Interviewer: What is the target?

Designer: A bacterial methylmalonyl-CoA mutase, or possibly one domain of it. The site combines a helical face with neighbouring loops.

Interviewer: The target sequence is METKRKPRILIGSIGLDGHELGALIVSRALQDAGMEVVYLGLNLTPDQVVETAIQEDVDIIGISSMSGIHLEALSDLLEDLKKSGAENISVIAGGIIPQEDLKGLEDLGVKGVFPSGSTTSEIINFINKNLLKNHQSA

The starting minibinder is PETFAEALFEALDAFLEKHGGSYEDVTIYALETKKGYDVLIVQTENGVIAFVAKDDKDSYSYFEYKGPLNKDSIDEIVEELEEKYKEQ

The two are predicted to dock like this:
């Protein structure tokens, strides 16, 4: 059959104070769905996230975001991935995200956005679909 | 409970066992109140549980909500959580 190793997902929050409760539940949902989760916690810098993502060979970075700082922090994260040659790692974002910021996140290169009111099944399905899409070599 | 995360999952595991459901198929509402409380609302097909904490993992309150979940009921849940957490 085609499936290889478990998807490996980094979950964390950049900047001061994130909504850790939601990130914890999402992490548990991903684990129950058969994924490996690298949970980094809160108050991370983009540099710390990228370094760990590369070290752990993650497939996806999931960022829990607070309103007001997510665009700049995610821009820094995506630029650091590019500088490190790790653009193959997709970034998704969740948490408190105003509707007016959705376009900005998409323009930055965030592959999926899951604001308050999202389901865990939506996140799981997106990750599985994204990994299938990225399976392109050979 | 040894950690906040362990206490959270003890309550959630019990809730899911009691009312049916799976972490893989819940709706999550995450928000911060005007007074700086973190609120997490977890909805399954058969029930709703709401958590409140402030600043940190050292203390939290929760309750199960029996009515339908909509914009108005979310506001009611938040107000109730703020009152309960503030007093006790």
């Amino acid at each position: 059959m085609e499936t290889k190793r478990k998807p490996r997902i980094l979950i964390g929050s950049i900047g001061l104070d994130g909504h850790e409760l939601g990130a914890l539940i999402v992490s548990r949902a991903l684990q129950d769905a058969g994924m490996e989760v690298v949970y980094l916690g809160l108050n991370l810098t983009p540099d710390q996230v990228v370094e760990t993502a590369i070290q752990e060979d993650v497939d996806i970075i999931g960022i829990s975001s607070m309103s007001g700082i997510h665009l700049e922090a995610l821009s820094d994260l995506l630029e650091d991935l590019k500088k490190s040659g790790a653009e193959n790692i997709s970034v998704i974002a969740g948490g408190i995200i105003p509707q007016e910021d959705l376009k900005g996140l998409e323009d930055l290169g965030v592959k999926g956005v899951f604001p308050s009111g999202s389901t865990t099944s939506e996140i799981i399905n997106f990750i599985n679909k994204n990994l299938l899409k990225n399976h392109q070599s050979a | 409970p040894e950690t906040f995360a362990e206490a959270l999952f003890e309550a959630l595991d019990a809730f899911l066992e009691k009312h049916g459901g799976s972490y893989e198929d819940v709706t999550i509402y995450a928000l911060e109140t005007k007074k700086g409380y973190d609120v997490l609302i977890v909805q399954t097909e058969n029930g709703v549980i709401a958590f409140v904490a402030k600043d940190d993992k050292d203390s939290y309150s929760y309750f199960e909500y029996k009515g339908p979940l909509n914009k108005d009921s979310i506001d009611e849940i938040v107000e109730e959580l703020e009152e309960k957490y503030k007093e006790q």

How do they meet?

Designer: The binder's first helix lies against the target's Leu21, Leu24, Ile25 and Arg28, while a loop and strand follow the target from Ser116 to Ser121. All structures and binding changes here are computed, with no measurement to confirm them. Each step mutates the baseline, the best binder so far.

Interviewer: Verdict on Ala5 to Lys with Asp38 to Asn?

Designer: Predicted neutral, so the baseline stays. Lys5 still touches the target's Leu24, and Asn38 its His19. Neither change of charge seems to matter much.

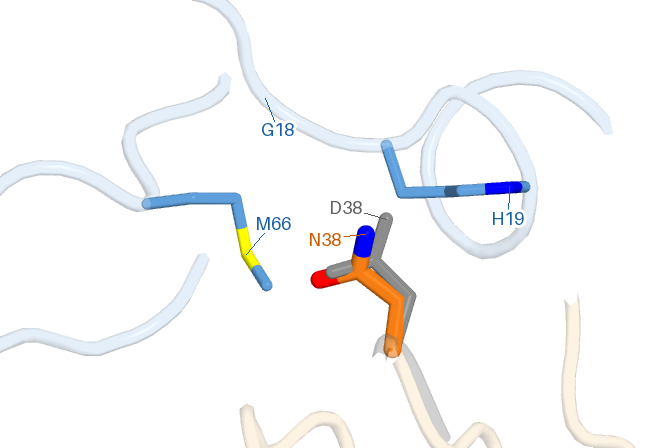
Asp38 to Asn near target Gly18, His19 and Met66, with the old side chain gray, the new orange and target residues blue. These views use one predicted model apiece and draw its polar contacts as dashes; some don't hold up in repeat predictions, and the text doesn't count them.

Interviewer: Can I order Tyr23 to Asn, Thr27 to Asp, Leu31 to Val and Leu40 to Asn without losing binding?

Designer: Yes, predicted binding holds steady. Asn23 trades contact with the target's Arg28 for a hydrogen bond to its Asp32. Asp27 loosens and Asn40 leaves the target's Ile25, perhaps offset by new hydrogen bonds from the binder's Asp38.

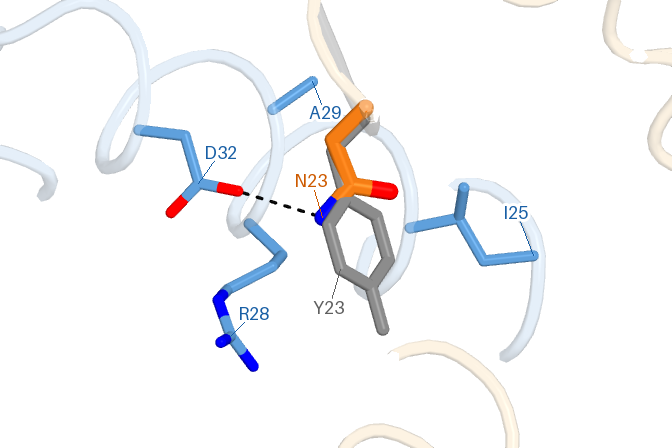
Tyr23 to Asn near target Arg28, Ala29 and Asp32.

Interviewer: Do Glu24 to Ala, Ala30 to Phe, Leu31 to Asn and Leu40 to Lys strengthen the hold?

Designer: No, it is predicted to be far weaker. Ala24 keeps its backbone bonds but cannot reach the target's Asp32, Ala33 or Ile124. Lys40 puts a charge beside the target's greasy Leu21. Phe30 gains contacts, though its bulk may cost the backbone bond it loses to the target's Ser116.

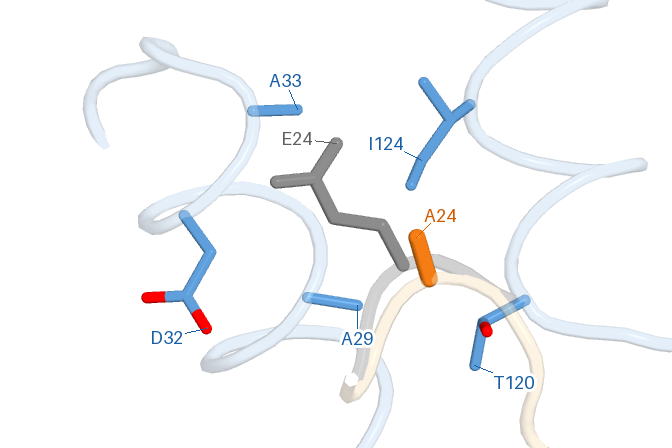
Glu24 to Ala near target Asp32, Ala33 and Ile124.

Interviewer: Do Tyr23 to Leu and Glu24 to Ile improve or worsen binding?

Designer: Neither; the prediction looks neutral. Both keep their predecessors' contacts, suggesting that this loop needs neither the ring nor the acid.

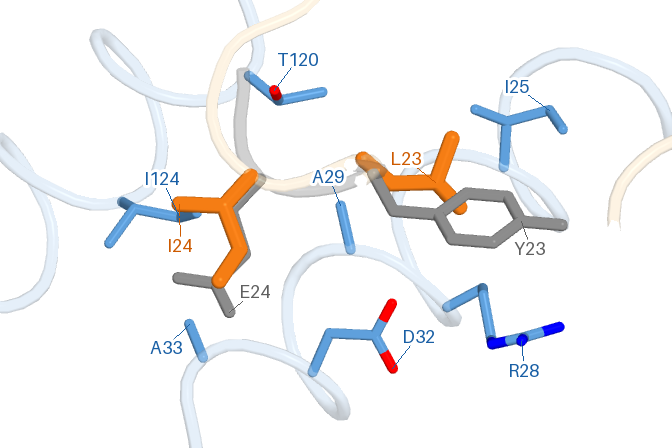
Tyr23 to Leu and Glu24 to Ile near target Arg28, Ala29, Asp32 and Ile124.

Interviewer: Verdict on Phe4 to Tyr, Phe9 to Met, Leu12 to Ala and Leu31 to Arg?

Designer: Neutral in the model. Ala12 only grazes the target's Ile25, but flexible Met9 spreads across the hydrophobic patch. Tyr4 leaves the target's Leu21 to hydrogen-bond with its Gly18 backbone, and Arg31 bonds to its Ser116. Gains and losses may cancel.

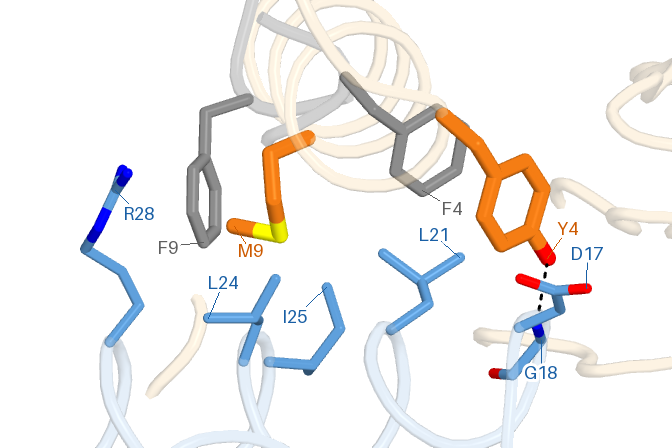
Phe4 to Tyr and Phe9 to Met near target Gly18, Leu21, Leu24 and Ile25.

Interviewer: Can I safely order Asp13 to Tyr with Tyr23 to Gln?

Designer: No, expect a large drop in binding. Tyr13 replaces the salt bridge to the target's Arg28 with a hydrogen bond, and Gln23 lets go of Arg28 and Ala29. Since Asn23 was tolerated without touching Arg28, I suspect the lost charge pair.

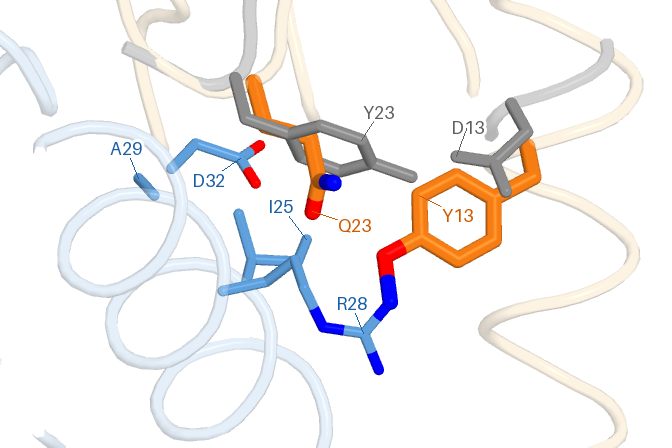
Asp13 to Tyr and Tyr23 to Gln near target Arg28 and Ala29.

Interviewer: Do Leu8 to Phe, Leu12 to Tyr, Ile28 to Asn and Ala30 to Ile tighten the grip?

Designer: No, the modelled grip is much weaker. Phe8 adds contact with the target's Ile25, Ile30 with its Met66, and Tyr12 stays on Ile25. Asn28, however, keeps only backbone bonds, losing the hydrophobic fit against the target's Ile25 and Thr120. That is a plausible cause.

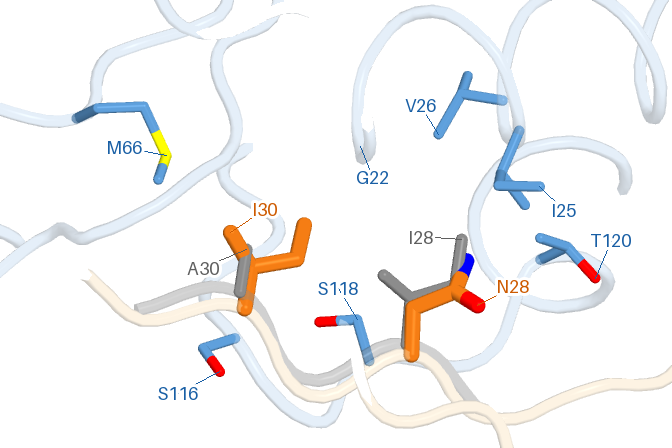
Ile28 to Asn and Ala30 to Ile near target Ile25, Met66 and Thr120.

Interviewer: Which way does binding go with Leu12 to Ile, Asp25 to Pro, Val26 to Glu and Ala30 to Lys?

Designer: Sharply down, by prediction. The binder sits differently, with Pro25, Glu26 and Lys30 making no lasting contact. Proline has no backbone NH to donate, and glutamate charges a nonpolar contact, so either could disrupt the loop's hold on the target's Thr120.

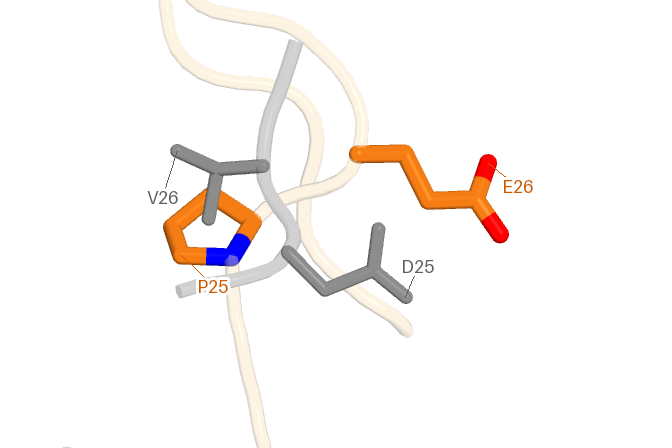
Asp25 to Pro and Val26 to Glu, with the old binder laid onto the new pose and no target residue close enough to draw.

Interviewer: Verdict on Phe4 to Trp, Phe9 to Leu, Glu24 to His and Leu31 to Met?

Designer: Computed as neutral. Trp4 leaves the target's Leu21, while Leu9 and the binder's Phe51 move onto it. His24 keeps only backbone bonds, as Ala24 did, so that loss alone hardly explains the earlier drop.

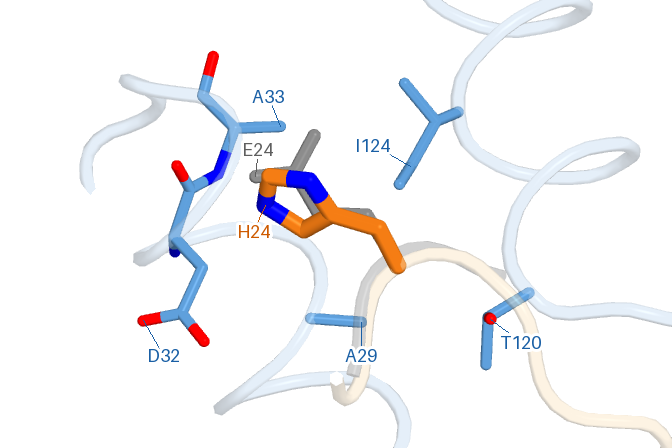
Glu24 to His near target Asp32, Ala33 and Ile124.

Interviewer: Can I order Glu24 to Thr with Lys35 to Asp and keep binding?

Designer: Yes, it is expected to hold. Thr24 preserves glutamate's contacts and adds the target's Ala29. Position 35 has no stable contact with either charge.

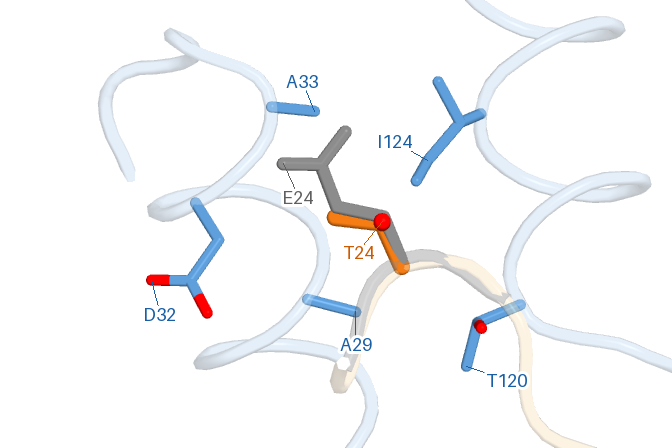
Glu24 to Thr near target Ala29, Asp32, Ala33 and Ile124.

Interviewer: Do Ala30 to Glu, Glu32 to Val, Asp38 to Asn and Leu40 to Thr strengthen binding?

Designer: Yes, predicted binding is stronger, and this becomes the baseline. Glu30 keeps the backbone bond to the target's Ser116 and reaches its Met66, as Asn38 now does. Val32 remains peripheral. The smaller Thr40 leaves the target's Ile25, perhaps making room for the binder's Phe51 to meet Leu21. No mutation can take sole credit.

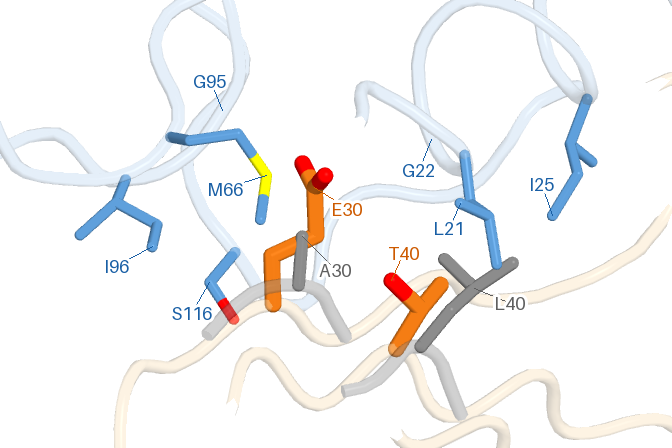
Ala30 to Glu and Leu40 to Thr near target Leu21, Ile25, Met66 and Ser116.

Interviewer: Do Ala5 to Arg, Tyr23 to Arg, Val26 to Ala and Glu30 to Gly help or hurt?

Designer: They hurt predicted binding. Arg5 and Arg23 form salt bridges with the target's Glu20 and Asp32, but Arg23 also lies near its positive Arg28. Ala26 loses side-chain contact with the target's Thr120, and Gly30 with its Met66. Repulsion and lost packing may outweigh the bridges.

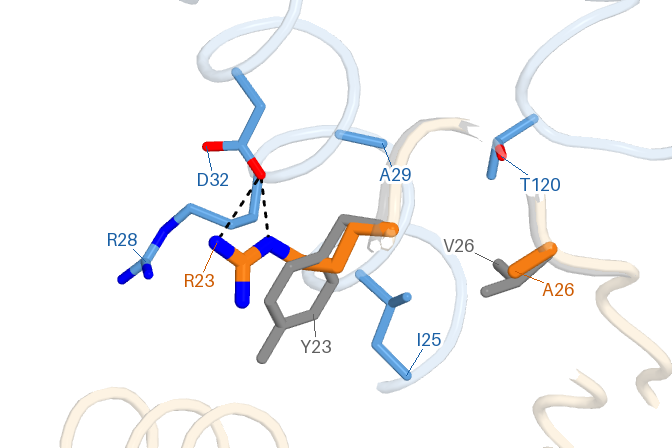
Tyr23 to Arg and Val26 to Ala near target Arg28, Asp32 and Thr120.

Interviewer: Verdict on Glu24 to Asn, Val26 to Asn, Ile28 to Gln and Glu30 to His?

Designer: Predicted to be highly detrimental. The binder cannot be placed reliably, so there are no new contacts to interpret. Making both Val26 and Ile28 polar may remove the nonpolar cover around the target's Thr120.

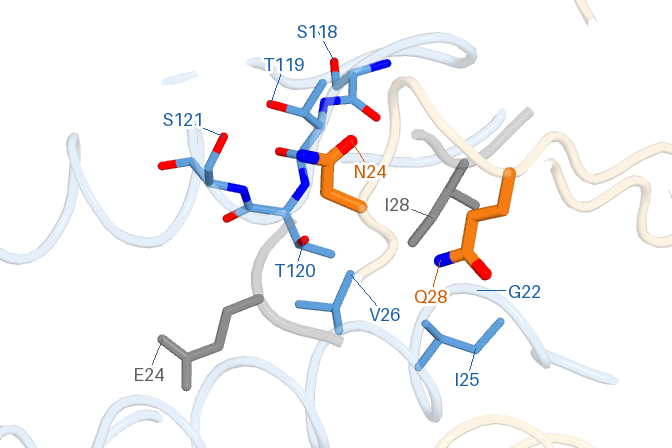
Glu24 to Asn and Ile28 to Gln, laid onto the earlier design's pose near target Ile25, Thr120 and Ser121.

Interviewer: Can I order Leu8 to Phe with Asp56 to Gly without losing binding?

Designer: Yes, predicted binding improves, and both join the baseline. The larger Phe8 keeps the target's Leu21 and Leu24 and extends to Ile25. Position 56 stays off the target, making the ring the likelier contributor, though it is not isolated. Its earlier appearance in a weaker design may reflect the accompanying mutations.

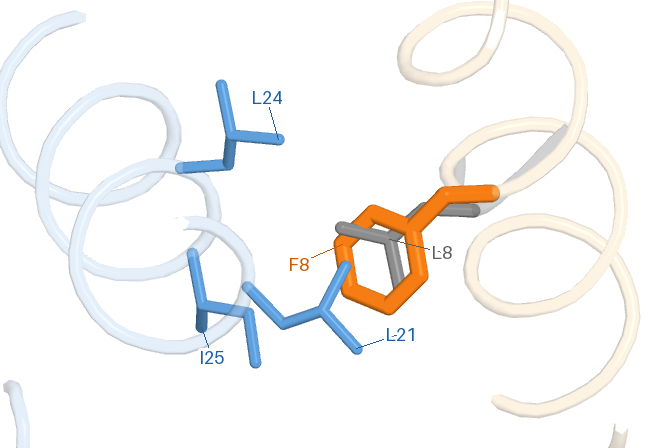
Leu8 to Phe near target Leu21, Leu24 and Ile25.

Interviewer: Do Asp13 to Glu and Asp25 to Asn strengthen the hold?

Designer: No, it weakens in the model. Glu13 still pairs with the target's Arg28, and Asn25 keeps the backbone bond to its Thr120. The binder's Phe8 slips off the target's Leu24, but otherwise the contacts offer little explanation.

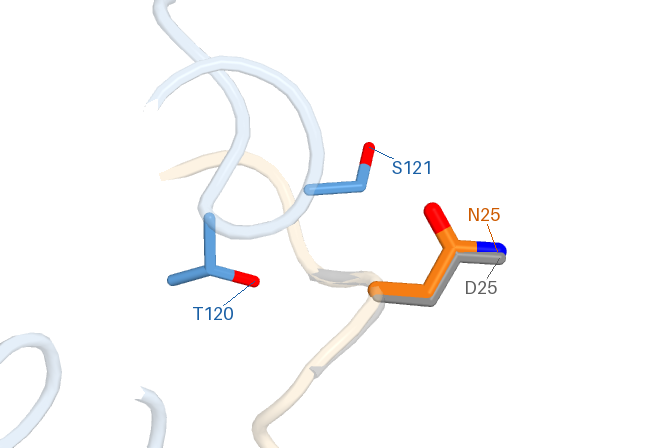
Asp25 to Asn near target Thr120 and Ser121.

Interviewer: Is binding better or worse with Phe8 to Lys, Leu12 to Glu, Asp13 to Thr and Tyr29 to Phe?

Designer: Far worse, as computed. Lys8 retains only the target's Leu21, Glu12 sets a charge against its Ile25, and Thr13 reduces the Arg28 salt bridge to a hydrogen bond. Burying charges on this greasy face is probably costly.

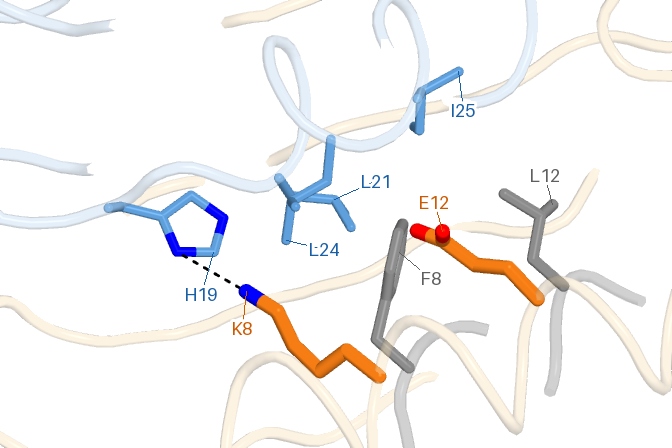
Phe8 to Lys and Leu12 to Glu near target Leu21, Leu24 and Ile25.

Interviewer: Verdict on Ala5 to Lys with Tyr29 to Phe?

Designer: Predicted neutral, leaving the baseline unchanged. Lys5 still meets the target's Leu24, and Phe29 its Gly117. The hydroxyl looks dispensable, which points to the helix mutations for the previous loss.

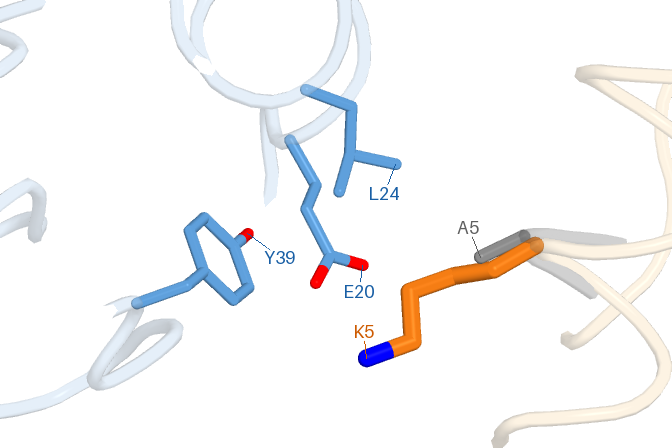
Ala5 to Lys near target Glu20, Leu24 and Tyr39.

Interviewer: Which design is best overall?

Designer: The one carrying Phe8, Glu30, Val32, Asn38, Thr40 and Gly56, predicted to bind better than the start. In its model, Glu30 hydrogen-bonds to the target's His19 and touches Ile96 rather than Met66. Its sequence is PETFAEAFFEALDAFLEKHGGSYEDVTIYELVTKKGYNVTIVQTENGVIAFVAKDGKDSYSYFEYKGPLNKDSIDEIVEELEEKYKEQ

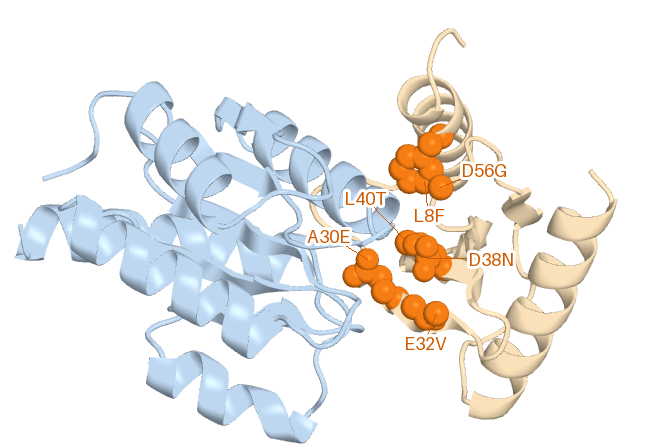
The final complex, with the target pale blue, the binder pale orange and side chains that differ from the start as orange spheres.

Interviewer: What does this target want from a binder?

Designer: The predictions favor hydrophobic cover for the target's Leu21, Leu24 and Ile25, with Phe at binder position 8 and no charge at 8 or 12. They favor Asp13 opposite the target's Arg28, since even Glu came with a loss.

Along the target's Ser116 to Ser121, they favor intact backbone hydrogen bonds, Asp25, and branched nonpolar side chains at binder positions 26 and 28. Glu30 does well in company with Val32, Asn38 and Thr40. Binder positions 4, 5, 9 and 24 accept several side chains.

They disfavor polar residues at binder positions 26 and 28, proline at 25, and arginine at 23, beside the target's Arg28. Because mutations came in groups, each preference remains an inference.